# Side chains at work: a minibinder for dTDP-4-dehydrorhamnose 3,5-epimerase

A tryptophan, with its broad double ring, sits on a strand of our target, dTDP-4-dehydrorhamnose 3,5-epimerase. It belongs to a site made of strands and loops, with both hydrophobic and charged side chains. What does such a surface want from a binder?

Target sequence: MKFNKTNLKDLFVIQFEPFQDERGHFYRVFCKNELKEINLHGEIVQINQSKTIKKGSIRGMHFQYPPMSEIKMVKCLKGAVYDVAIDIRKGSPTLLHWYGEILSAENLKMMYIPKGFAHGFQTLEKNSELLYSHTEYYSPKHEGGIKYDDPLINIQWPLKIADISKKDKSYELLPNDFNGI

Starting minibinder, 63 residues: MSILEQLEEDKKEIEDEIAALKDEKEKNKDKKLPNGTENYYDAMLEFLEKRLKNVEAEIKKEQ

All the structures and effects on binding described here come from computer prediction, with no measurement at the bench.

At the start, the binder's first helix brings E13 and E17 to the target's K55. In the connecting loop, N35 and T37 meet the target's H97 and W98, and the second helix presents Y40, M44, F47 and R51. Each variant makes one swap in the parent, meaning the best design so far, and is judged against it.

## R51P

What happens if proline replaces arginine in the binder's second helix? Predicted binding is greatly reduced by R51P. In the parent, R51 lies against the target's E125 and forms a salt bridge with it, whereas the variant cannot be placed reliably on the target. Proline removes the charge, but it also lacks the backbone NH that a helix uses for hydrogen bonding, so damage to the helix is a likely cause. We keep the parent.

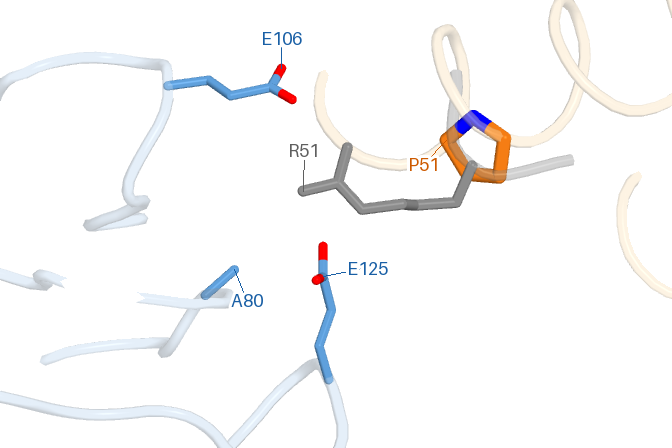
R51P near the target's A80, E106 and E125, with the old side chain in gray, the new one in orange and target residues in blue. The close-ups each come from a single predicted structure, whose polar contacts are dashed; the description keeps to bonds found in a majority of the models.

## L48P

How does proline fare about a turn earlier in that helix? L48P is predicted to impair binding severely and is dropped. The binder's L48 has no consistent contact with the target, yet its replacement leaves the complex without a dependable arrangement. Lost contacts cannot explain this. Proline probably distorts the helix that positions the binder's M44, F47 and R51.

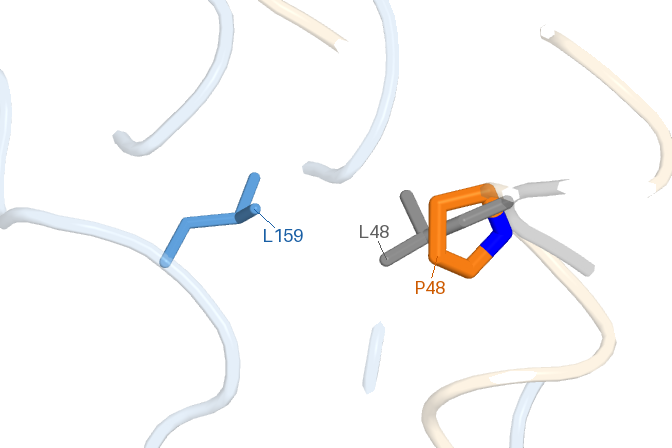
The L48P swap, shown with the target's L159.

## N35I

What if a polar residue in the binder's loop becomes hydrophobic? With N35I, predicted binding is essentially unchanged. N35 touches the target's H97 and hydrogen bonds to it. Isoleucine rests against the target's N7 instead, and the binder's T37 loses contact with the target's W98. The loop seems to exchange one arrangement for another of similar worth, and the parent stays.

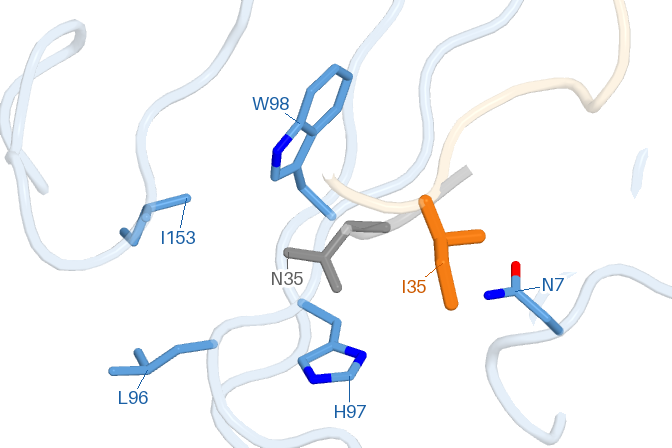
N35I with the target's N7, H97, W98 and nearby residues.

## F47K

Can lysine stand in for the phenylalanine of the second helix? The F47K variant is a far poorer predicted binder, so we retain F47. Its ring sits against the target's A80, I102 and L124, all nonpolar, and with lysine no convincing placement emerges. A charged group is costly to take out of water, and this patch presumably offers little in return.

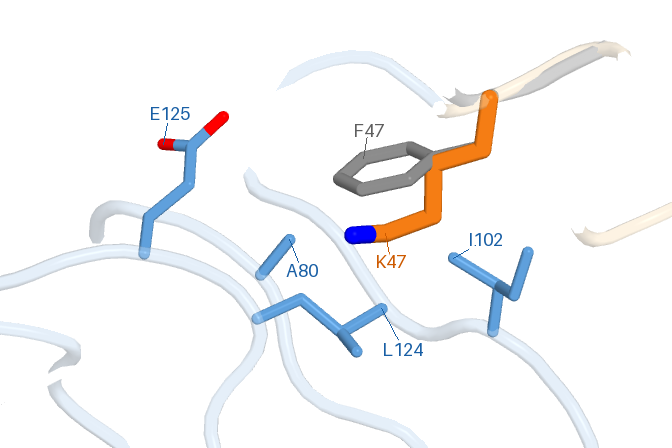
The F47K variant laid onto the parent's pose, beside the target's A80, I102, L124 and E125.

## E17Q

What does neutralizing a glutamate in the first helix do? E17Q leaves predicted binding about the same and is not carried forward. The binder's E17 forms a salt bridge with the target's K55 and leans on L159, while glutamine only grazes them. This bridge may be worth little because water competes for exposed charges, or because the binder's E13 also pairs with that lysine.

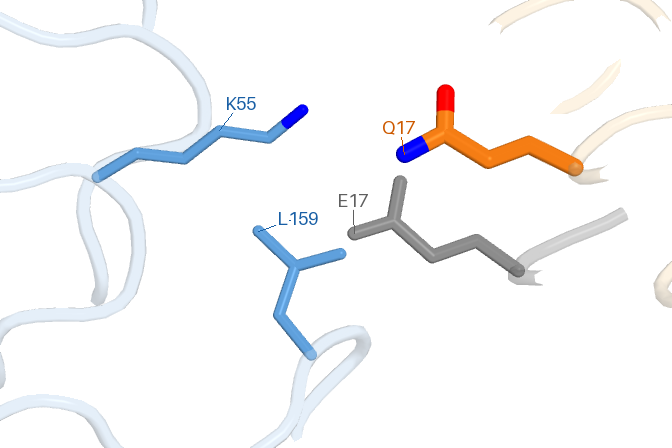
E17Q beside the target's K55 and L159.

## M44Y

Suppose the methionine in the second helix becomes aromatic: how does the design respond? Predicted binding is reduced with M44Y. Methionine reaches the target's Y82, I102, L124 and P158, and tyrosine trades the Y82 contact for one with L159. Elsewhere, the binder's N35 gains a hydrogen bond to the target's N7, but E13 loses its bridge to the target's K55 and Y40 parts from the target's Q156.

A flexible methionine can mold itself to an uneven surface, whereas a rigid ring may force its surroundings to adjust. M44 stays.

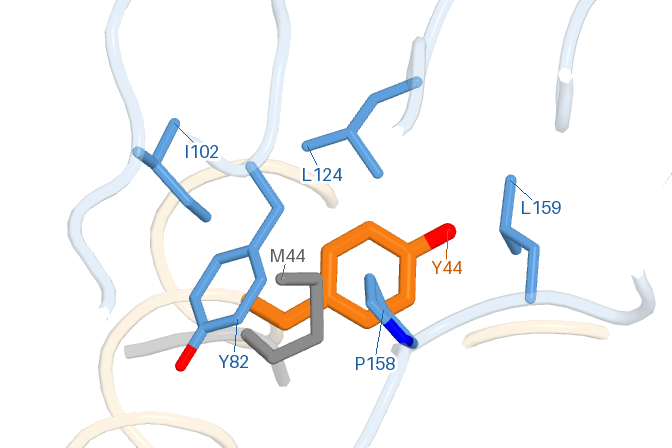
M44Y among the target's Y82, I102, L124, P158 and L159.

## F47L

How does leucine, which is hydrophobic too, compare with phenylalanine at binder position 47? F47L is predicted to impair binding greatly, and we set it aside. The parent's fit against the target's A80, I102 and L124 gives way to an uncertain placement. Hydrophobicity alone appears insufficient, perhaps because leucine lacks the reach and flat face of the ring.

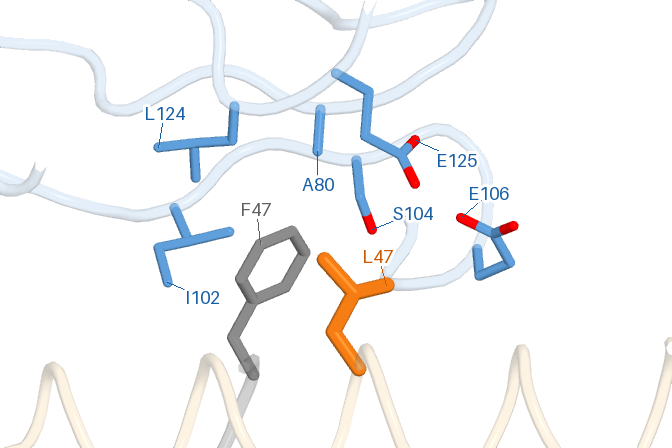
F47L with the target's A80, I102, L124 and their neighbors.

## F47I

What about isoleucine, which branches closer to the backbone? The F47I variant is a poorer predicted binder and is not kept. The binder shifts, and residue 47 leaves the target's A80, I102 and L124 for S104. The binder's Y40 picks up the target's L124 and L159, but the salt bridges to the target's K55 disappear, and the binder's N35 no longer rests against the target's H97. The binder's E17 also comes near the like charge of the target's E125.

Isoleucine apparently cannot hold the ring's place. The contacts do not establish why it finds an alternative seat when leucine does not.

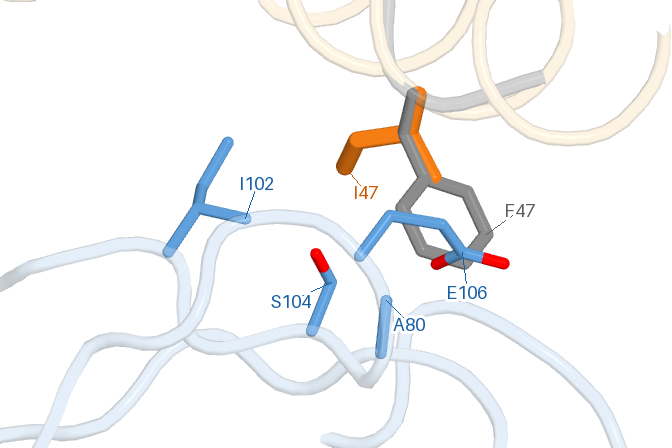
F47I with the parent laid onto the new pose, showing the target's A80, I102, S104 and E106.

## F47H

Does a different flat ring serve at this position? Predicted binding is sharply reduced with F47H, and the parent stands. Where phenylalanine covers the target's A80, I102 and L124, histidine yields no trustworthy complex. Its ring is smaller and carries polar nitrogens, which probably find no hydrogen bond partners among these side chains.

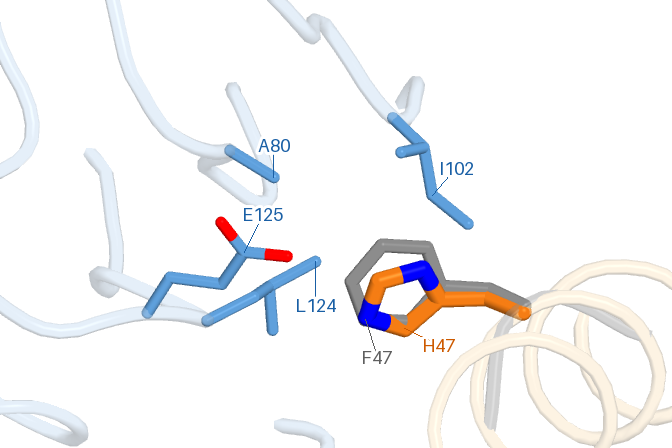
The F47H variant superposed on the parent's pose, with the target's A80, I102, L124 and E125.

## F47V

And how does a compact valine do there? F47V makes a much poorer predicted binder, so phenylalanine remains. The variant has no well-defined position on the target. Valine is likely too short to span the target's A80, I102 and L124, and its early branching is unfavorable in a helix. Taken together, these swaps suggest that the patch asks for size, flatness and nonpolar character at once.

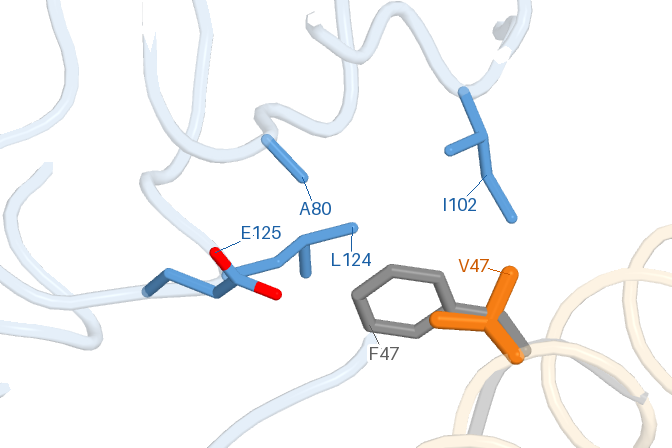
The F47V variant placed in the parent's pose, next to the target's A80, I102, L124 and E125.

## A43W

What comes of turning an alanine in the second helix into tryptophan? A43W is predicted to impair binding. The binder's A43 only brushes the target's I102, and with tryptophan the docking becomes uncertain. A light contact need not mean there is room to spare: the gap here may accept a methyl group and exclude a double ring. We keep the alanine.

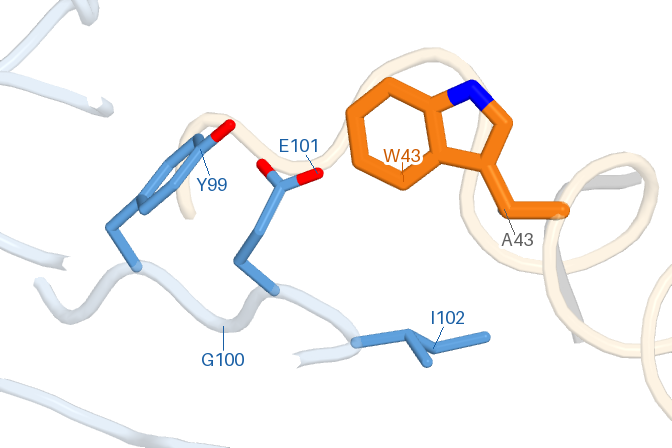
A43W alongside the target's Y99, G100, E101 and I102.

## T37N

What if the loop's threonine becomes asparagine? Predicted binding is improved by T37N, and this variant becomes the parent. T37 lies against the target's W98, whereas N37 hydrogen bonds to the backbone of the target's G100. The gain comes even though the binder's N35 stops resting on the target's H97 and Y40 loses the target's Q156.

Asparagine's amide reaches farther than threonine's hydroxyl and carries separate donor and acceptor groups. That plausibly suits the available backbone of a strand.

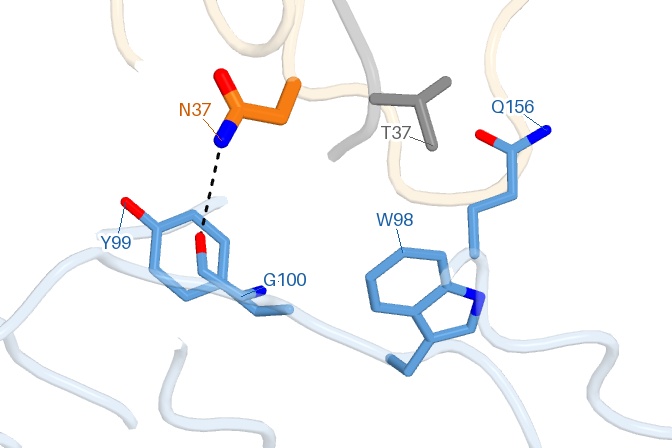
T37N with the target's W98, Y99, G100 and Q156.

## N35P

How does proline fare in the loop of this new parent? N35P is predicted to improve binding greatly, and we carry it forward along with T37N. In the parent, N35 now lies against the target's W98. P35 instead makes a backbone hydrogen bond to the target's N7. Meanwhile the binder's N37 settles against the target's W98 and hydrogen bonds to its backbone, and Y40 regains the target's Q156.

Proline restricts backbone rotation, so it may hold the loop in a shape that fits the strand. Notice how much setting matters, since this residue was so costly in the helix. We see its benefit only with N37 present, so we cannot say whether it would help alone.

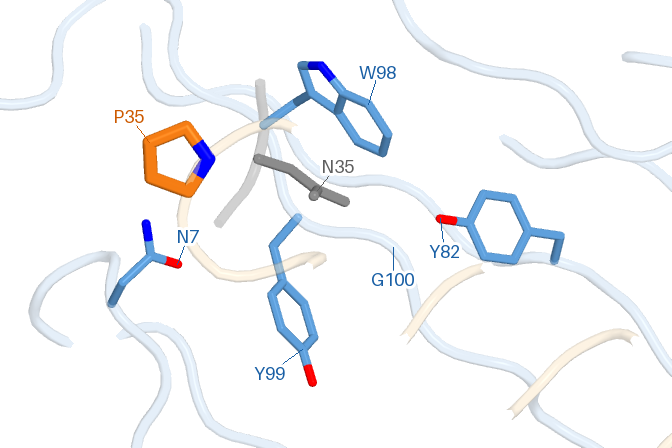
N35P with the target's N7, Y82, W98, Y99 and G100.

## Q6M

What does a methionine do early in the first helix? Predicted binding is effectively unchanged by Q6M, and the parent stays. The binder's Q6 makes only glancing contact with the target's K126, and methionine finds no lasting partner on the target. The position seems too peripheral for this swap to matter.

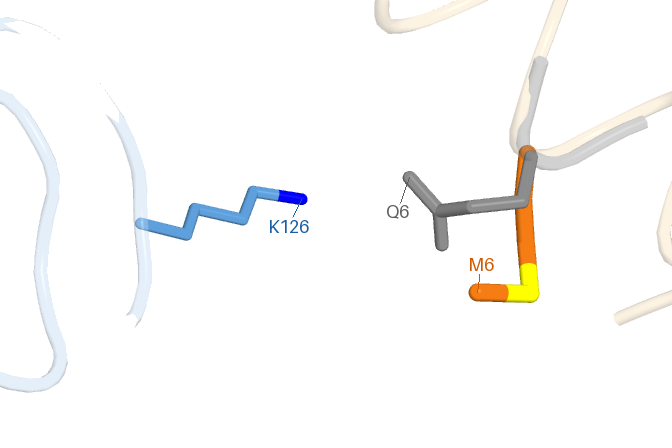
Q6M near the target's K126.

## P34V

What happens when the loop's other proline becomes valine? The P34V variant is about as good a predicted binder as the parent, so P34 is retained. Either side chain lies against the target's W98, and in the variant the binder's N37 also touches the target's Y99. A modest nonpolar side chain appears sufficient at position 34, at least with P35 next door.

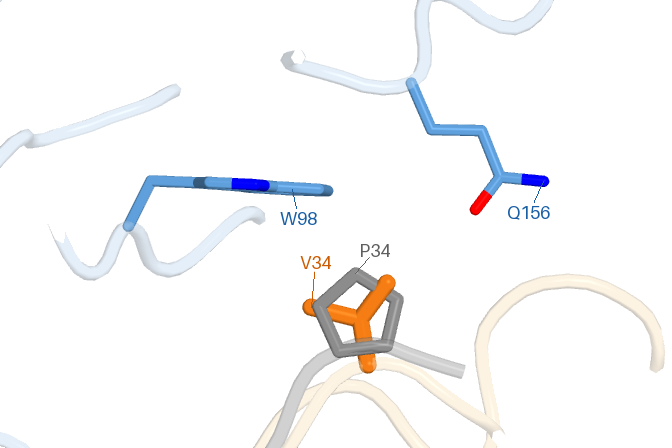
P34V with the target's W98 and Q156.

## R51T

How does threonine compare with the arginine of the second helix? R51T has no clear effect on predicted binding and is not adopted. In this parent, R51 forms salt bridges with the target's E106 and E125 and lies along the latter. Threonine scarcely reaches E125, but the binder's K50 takes up a bridge to E106, which may compensate. Although the parents differ, this supports the idea that R51P suffers mainly from proline's effect on the helix.

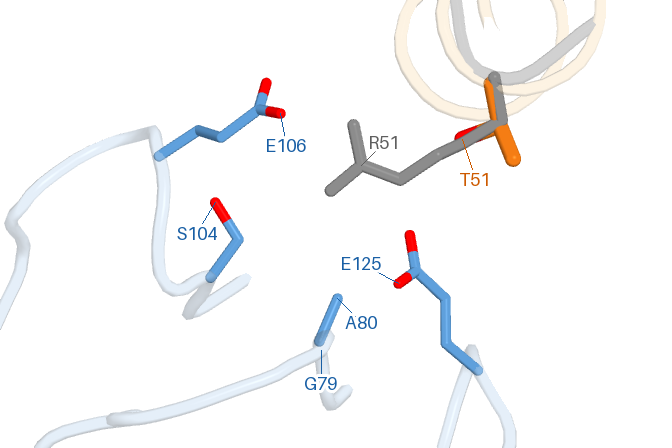
R51T with the target's G79, A80, S104, E106 and E125.

## The design with T37N and N35P

The best design overall combines T37N and N35P. It is a far better predicted binder than the start, and its interface is modelled with confidence.

Final sequence: MSILEQLEEDKKEIEDEIAALKDEKEKNKDKKLPPGNENYYDAMLEFLEKRLKNVEAEIKKEQ

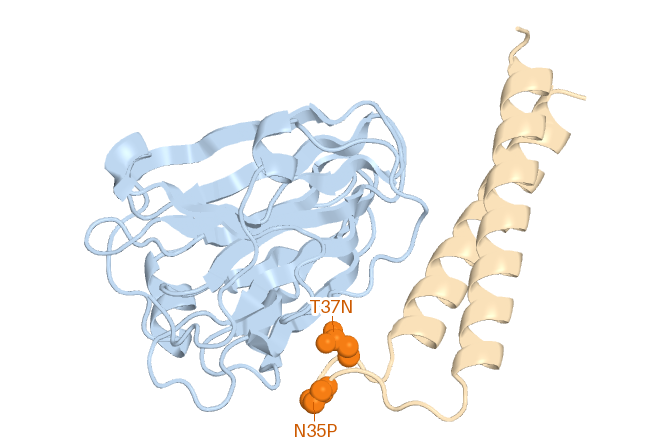
The whole final complex, with the target in pale blue, the binder in pale orange and the side chains changed by N35P and T37N as orange spheres.

## What does this target want from a binder?

The predictions favor an intact helix laid across the target's hydrophobic patch. At binder position 47, phenylalanine covers the target's A80, I102 and L124 and outperforms every replacement tried. At 44, flexible methionine is preferred to tyrosine against the target's Y82, I102, L124 and P158. The binder's Y40 extends this surface to the target's Q156, which also hydrogen bonds with the binder's E24 and Y41, though no swap tests these positions.

In the binder's loop, predicted binding benefits from an amide at 37 that engages the backbone of the target's W98 and G100, together with proline at 35, beside the target's N7. Position 34 accepts either proline or valine against the tryptophan.

Around this core, the binder's E13 and E17 pair with the target's K55, and its R51 with the target's E106 and E125. These charges seem more negotiable, since glutamine at 17 and threonine at 51 are each tolerated. What the predictions disfavor is proline within the second helix, a bulky ring at 43 or 44, and a smaller, polar or charged substitute for the phenylalanine at 47.